# A nanobody against the helix and strand face of a RidA family protein

A histidine stands out from a helix of this target, a RidA family protein from Actinomycetes. In the starting design, a nanobody (VHH), it was surrounded by a glutamate, a phenylalanine and a tyrosine from the binder. The structures and outcomes here are all computational, and no assay lies behind them.

Target sequence: MIQSISGQTAMSKEGKHEHNGDVAAQLALSIDNIEAVLAEAGMSLSNLVRLNVYTTDVDLLFQHHGVLAGRLGAAGVSPTTTMLGVMRLAIPGQMVELEGTAVA

Starting nanobody: QVQLVESGGGLVQAGASLRLSCAASGSFFSYRVLEMGWYRQAPGKQRELVAAINVLREKTNYADSVKGRFTISRDRAKNMVYLQMNSLKPEDTAVYYCNFFYQVGADMRYSWGQGTQVTVSS

A model of the two together, with the target as the first chain:
Amino acid sequence: MIQSISGQTAMSKEGKHEHNGDVAAQLALSIDNIEAVLAEAGMSLSNLVRLNVYTTDVDLLFQHHGVLAGRLGAAGVSPTTTMLGVMRLAIPGQMVELEGTAVA
Amino acid sequence: QVQLVESGGGLVQAGASLRLSCAASGSFFSYRVLEMGWYRQAPGKQRELVAAINVLREKTNYADSVKGRFTISRDRAKNMVYLQMNSLKPEDTAVYYCNFFYQVGADMRYSWGQGTQVTVSS
């Protein structure tokens, strides 16, 4: 089973983008949202095989990517990862977006 | 793939020091290390960054809870990374994991060791 995961960002259950100006908190919530999407498909972070990380500030993200590393490490998974800087992301205040692929 | 092996953990009293070592091995001729670090995980808690060396930016980063007490260093020739832990507190009790963030071709990967237990008694 292969699950494509559409881009996840720091969206609350109410559809509001949270944590403007705080890349670490946006990253943490984006990972939570990936986990929720995977759970709906009967999967977890341990099923990730591919991850794409898009950010508006690569240097700032590198200071805080340990949030992502810690979550992946705790799940026992090491997906192949691309990390790219982009000029803008779609939502005002958005600094990071994650997309990926999971396999079960 | 990069294999990582931690050593130097143990049981010590509060106020003591420990030095953790991490050795990287593997036959990756083209891999490039981007960041080396130490993470820790206490029971029931998320794995958290303790200290990291960003190789590309030549910058060290520490968790606030360990600043002034812990020092990360590396031996570039041997792909070794170290964590000097001074003035240990019971709150430092955790499994400590070495982590390499590295590039193989266009792909980025995380590699983890199996961890070394550090226990600090009061």

Residues are numbered sequentially along each chain, not by an antibody scheme. The histidine is the target's H65, and its helix also offered F62, G66, A69, G70, L72 and G73. Beside it lay a loop containing S78 and a strand bearing T80, T81 and M83. The nanobody's CDR1 met the F62 end of the helix, framework residues Y39, R47 and W112 covered the small residues farther along, and CDR3 spanned helix and strand.

Each mutant was made from the reference, the best design up to that point, and compared with it.

## The strand and the F62 end of the helix

The first mutant combined R57K, F101Y and M108I. In CDR2, R57 had formed a salt bridge with the target's D59. In CDR3, F101 had rested against the target's F62, H65 and M83, while M108 had touched T81 and M83 and made a backbone hydrogen bond with T81. Predicted binding got much worse. The mutant could not be placed reliably on the target, so its contacts are unknown. A hydroxyl in a largely nonpolar patch or a branched residue beside the strand may have been costly, but the swaps cannot be separated.

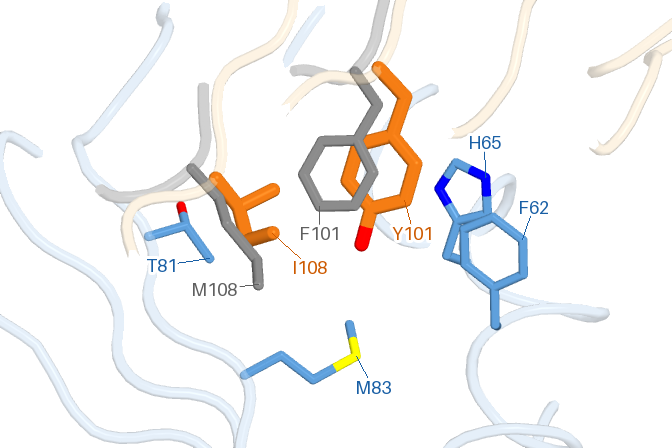
Binder swaps M108I and F101Y beside target F62, H65, T81 and M83, with old side chains in gray, new ones in orange and target residues in blue. Only one of the repeated predictions is pictured each time, with dashes for its possible hydrogen bonds; the discussion ignores those that don't recur across predictions.

R109N replaced a CDR3 arginine that had lain against the target's T80. In the model, this made the binder far inferior to the reference and left its position uncertain. Asparagine is shorter and uncharged, so reach or charge may have mattered, although the contact with T80 hardly explains so large a loss.

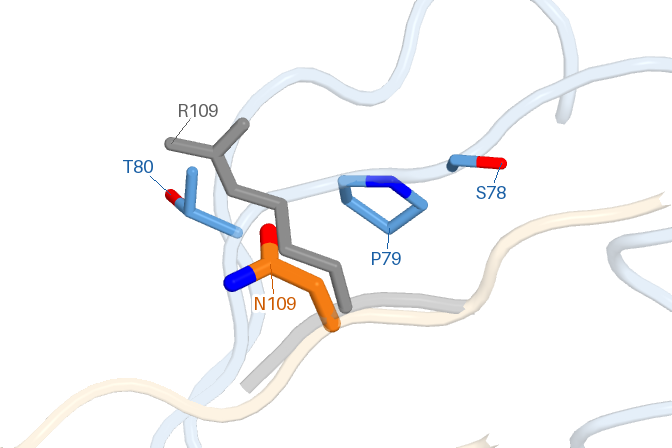
Binder swap R109N near target S78, P79 and T80.

L34M changed the CDR1 leucine that touched the target's F62. Computed binding strength seemed lower than for the reference, and no dependable complex emerged. Methionine is also hydrophobic, but its unbranched, flexible chain may have fitted the ring less snugly.

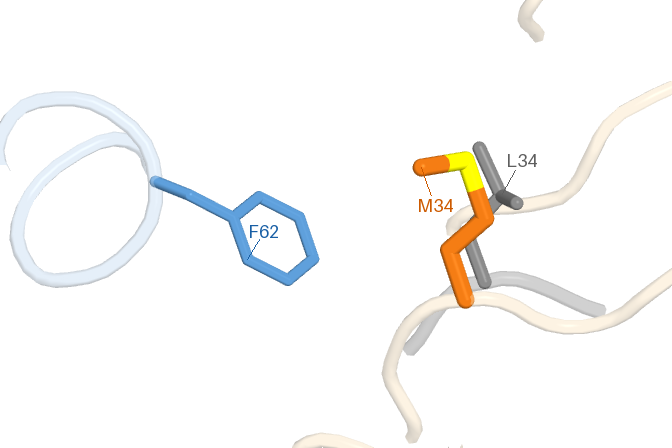
Binder swap L34M next to target F62.

R109P put proline in place of the arginine over the target's T80. The swap was predicted to reduce affinity sharply, with no trustworthy binding position. Like asparagine, proline lacks the long, charged side chain. It also restricts the backbone, which could have disturbed the neighboring M108 in its pairing with the target strand.

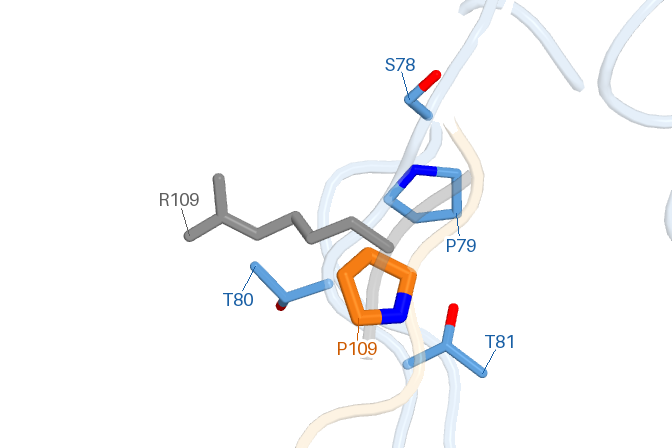
Binder swap R109P alongside target S78, P79, T80 and T81.

## Around H65

E35R, R109A and Y110T came together. E35 in CDR1 had hydrogen-bonded to the target's H65, and R109 had touched T80. Y110 in CDR3 had also hydrogen-bonded to H65, lain against H65, A69 and L72, and made a backbone hydrogen bond to S78. Modelled binding worsened greatly, and the complex was poorly defined. Both hydrogen-bond partners of the histidine had changed, one by charge reversal, which is a plausible cause. R109A could have contributed as well.

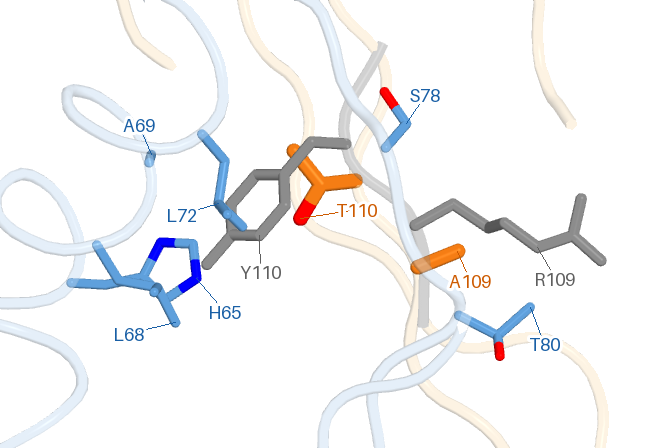
Binder swaps Y110T and R109A with target H65, L68, A69, L72, S78 and T80.

E35P altered only the glutamate that touched and hydrogen-bonded to the target's H65. The predicted binder was far weaker than the reference and had no settled position. Proline's side chain cannot accept a hydrogen bond, and its ring may also have distorted the binder's backbone.

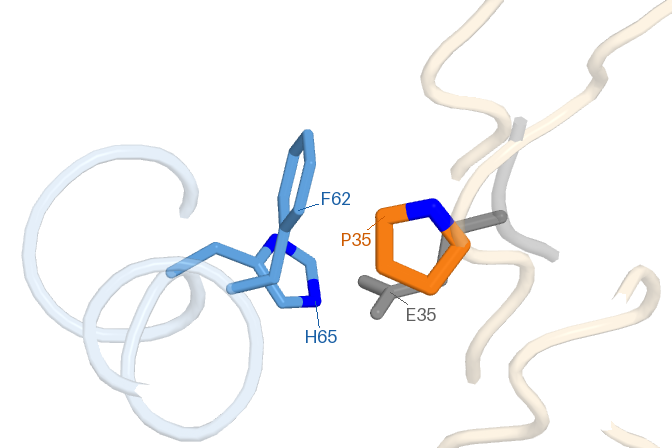
Binder swap E35P near target F62 and H65.

F101I exchanged the ring that met the target's F62, H65 and M83 for a branched aliphatic side chain. Expected binding strength fell below that of the reference, and the contacts could not be read reliably. Hydrophobicity alone was apparently insufficient, perhaps because spanning those residues takes a broad, flat ring.

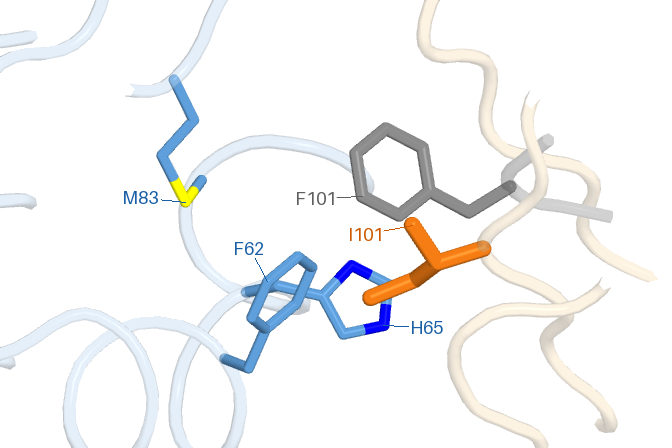
Binder swap F101I among target F62, H65 and M83.

The next mutant carried L34F, D107S and Y110E. L34 had touched the target's F62, D107 in CDR3 had touched T80 and formed a salt bridge with R50, and Y110 had engaged H65, A69, L72 and S78. Together the swaps were predicted to be strongly affinity-reducing, and no convincing arrangement was found. Glutamate would be a poor substitute for a ring over alanine and leucine, though crowding at F62 or loss of the aspartate might also have counted.

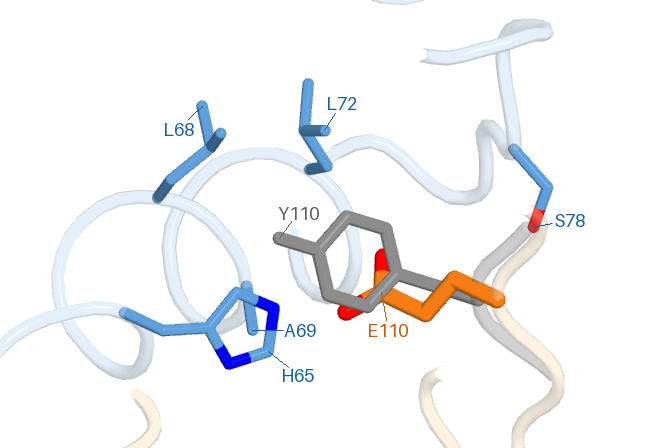
Binder swap Y110E facing target H65, L68, A69, L72 and S78.

## CDR2 and D59

R57L removed the arginine that formed the salt bridge with the target's D59. Predicted binding stayed about where it was, and the reference was retained. The leucine still touched D59 but could not pair with its charge, suggesting that the salt bridge had brought little net benefit. That is common where water competes for both partners.

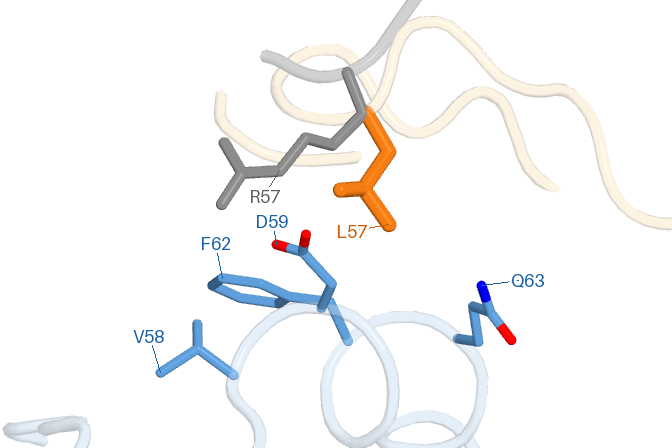
Binder swap R57L near target V58, D59, F62 and Q63.

R57G took away the same salt-bridging side chain altogether. By the prediction, this binder was superior, and it became the reference. G57 had no persistent contact with the target, so no new contact at this position explains the gain. Since leucine had been neutral, losing the charge was probably not enough. Glycine's small size or backbone freedom may have let CDR2 settle more comfortably.

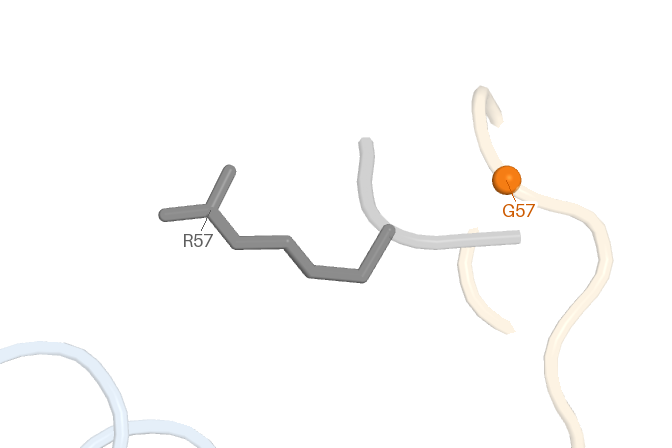
Binder swap R57G, with the old binder laid onto the new pose and no target residue close enough to be drawn.

## CDR3 across strand and helix

A106R, M108F and R109K changed the stretch of CDR3 along the target strand. A106 had made no lasting contact, M108 had touched M83 and paired with the backbone of T81, and R109 had touched T80. Computed binding strength seemed higher, and all three swaps passed into the new reference.

F108 kept the backbone hydrogen bond and the M83 contact while also reaching the target's F62. R106 only grazed T81, and K109 only brushed S78. The added aromatic packing is an attractive explanation, but no mutant isolated it. Lysine, unlike the earlier replacements at 109, preserved a long, positive side chain, which may be why it was tolerated.

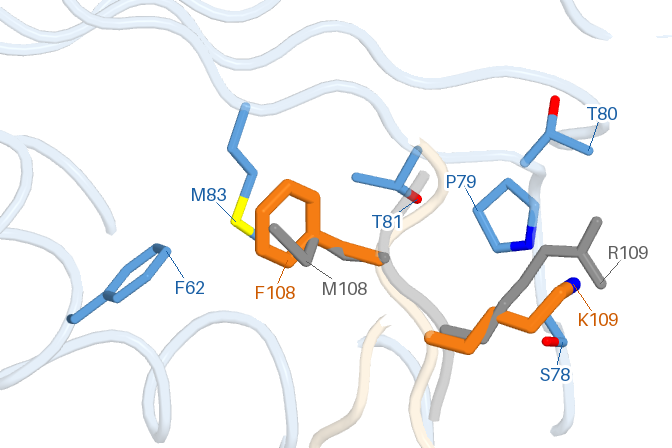
Binder swaps M108F and R109K with target F62, S78, P79, T80, T81 and M83.

N61Q, D107S, F108H and Y110N followed. N61 in CDR2 had barely reached the target's Q63. D107 now touched T80 and hydrogen-bonded to the backbone of T81, and F108 met F62, M83 and the T81 backbone. Y110 covered H65, A69 and L72, with hydrogen bonds to H65 that included its backbone. The set was predicted to cut affinity severely, leaving the binder's placement in doubt. Smaller, more polar replacements for two aromatic residues probably covered the nonpolar surface poorly, though no one swap can be blamed.

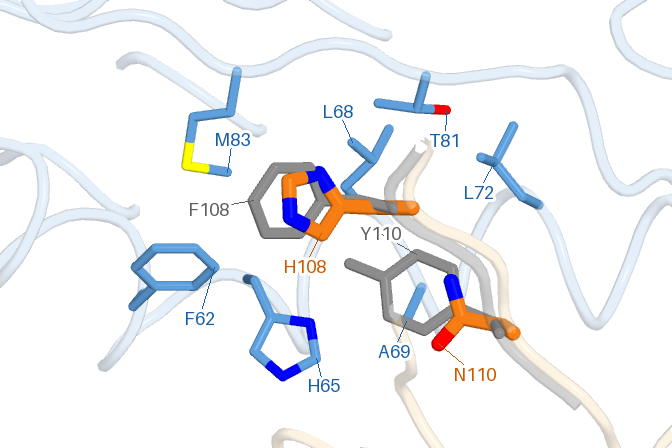
Binder swaps Y110N and F108H with target F62, H65, L68, A69, L72, T81 and M83.

F101I was then tried in the updated reference, where F101 still touched the target's F62, H65 and M83. Modelled binding got much worse, without a reliable structure for the complex. The ring at 108 evidently did not make the one at 101 redundant, even though both reached F62 and M83.

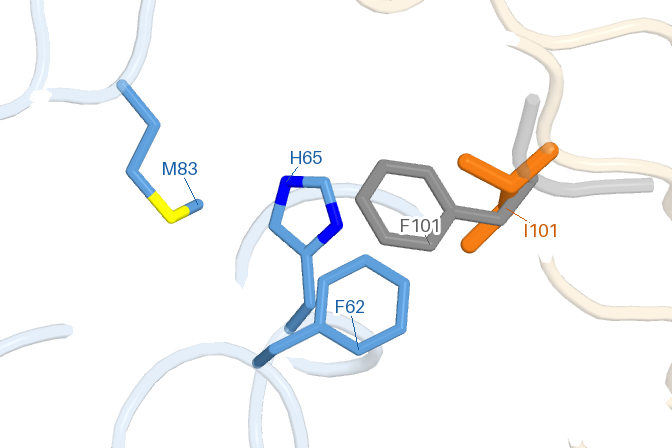
Binder swap F101I, made in the updated reference, beside target F62, H65 and M83.

Another mutant combined F101E, D107S and Y110S. F101 had met the target's F62, H65 and M83, D107 had held T80 and T81, and Y110 had engaged H65, A69 and L72. This binder was predicted to be far inferior to the reference and could not be positioned with any certainty. Removing both rings from around H65 while putting a charge beside F62 and M83 could account for that, but the share of each swap is unknown.

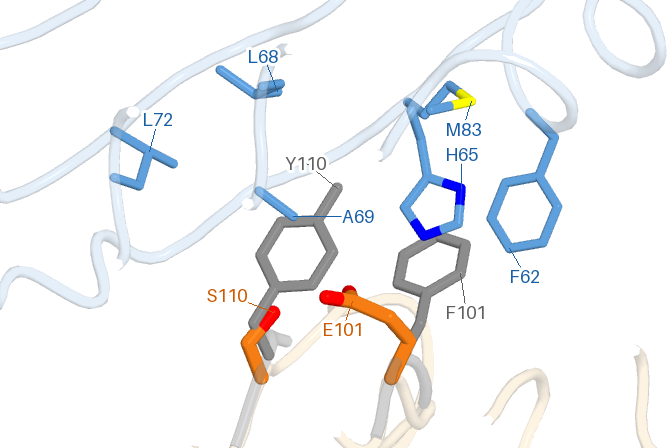
Binder swaps Y110S and F101E with target F62, H65, L68, A69, L72 and M83.

## CDR1 and its neighbors at F62 and H65

E35T, F101W and R106A were made together. E35 had hydrogen-bonded to the target's H65, F101 had contacted F62, H65 and M83, and R106 had only skimmed T81. Expected binding strength was far lower than for the reference, and the model offered no credible complex. Threonine may have been too short to reach the histidine, or tryptophan too large for the space. R106A restored the starting residue, and its effect was not isolated.

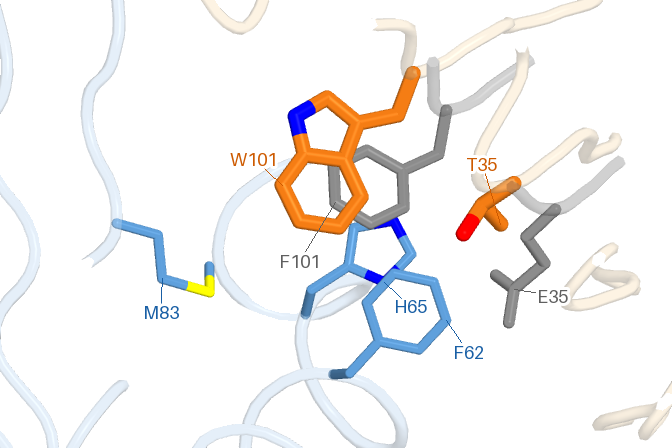
Binder swaps F101W and E35T near target F62, H65 and M83.

F29S, Y31V and L34I in CDR1 were combined with E58D in CDR2. None of the old residues held a consistent target contact in this reference, including L34, which had touched F62 at the start. The combination was predicted to enhance affinity and was kept. I34 rested against the target's F62, while S29, V31 and D58 made no stable contacts. Isoleucine's compact, branched shape may have suited the ring better than leucine or methionine, but the other swaps could have helped indirectly by changing the loops.

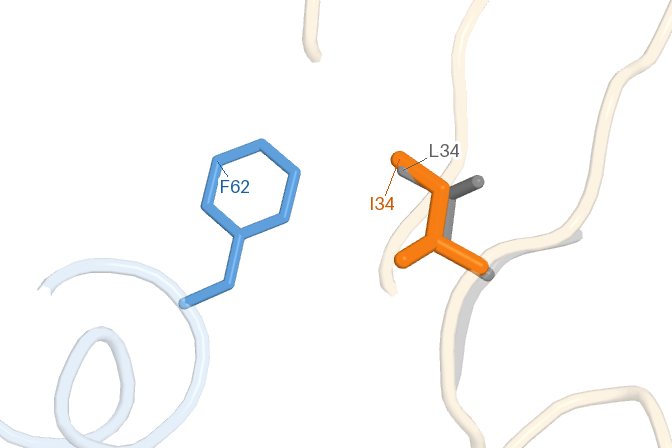
Binder swap L34I next to target F62.

## The assembled interface

That mutant was the best design overall, with a confidently modelled interface and far better predicted binding than the start. It carried F29S, Y31V, L34I, R57G, E58D, A106R, M108F and R109K.

Final nanobody: QVQLVESGGGLVQAGASLRLSCAASGSFSSVRVIEMGWYRQAPGKQRELVAAINVLGDKTNYADSVKGRFTISRDRAKNMVYLQMNSLKPEDTAVYYCNFFYQVGRDFKYSWGQGTQVTVSS

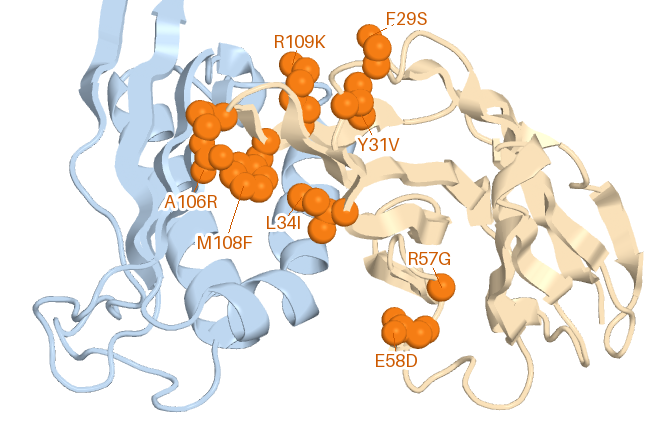
The whole final complex, with the target in pale blue, the binder in pale orange and the side chains that differ from the start as orange spheres.

The predictions favor surrounding the target's H65 with binder E35 and Y110 as hydrogen-bond partners and F101 as a packing partner, with Y110 also covering A69 and L72. The target's F62 and M83 call for nonpolar cover, supplied by F101 and F108, with I34 against F62. Support is firmest for F101, since isoleucine lost in two backgrounds. I34 and F108 were only tested alongside other swaps, as was every replacement of Y110.

Along the strand, the favored designs kept D107 against the target's T80, the backbone bond from position 108 to T81, and a long, basic residue at 109. Framework Y39, R47 and W112 covered the target's helix from G66 to A74 but were never varied. Glycine was preferred at 57, and the salt bridge to D59 appeared dispensable.

The predictions argue against proline at 35 or 109, asparagine at 109, methionine at 34 and isoleucine at 101. Less directly, they also disfavor trading the aromatic residues at 101, 108 and 110 for smaller polar or charged ones.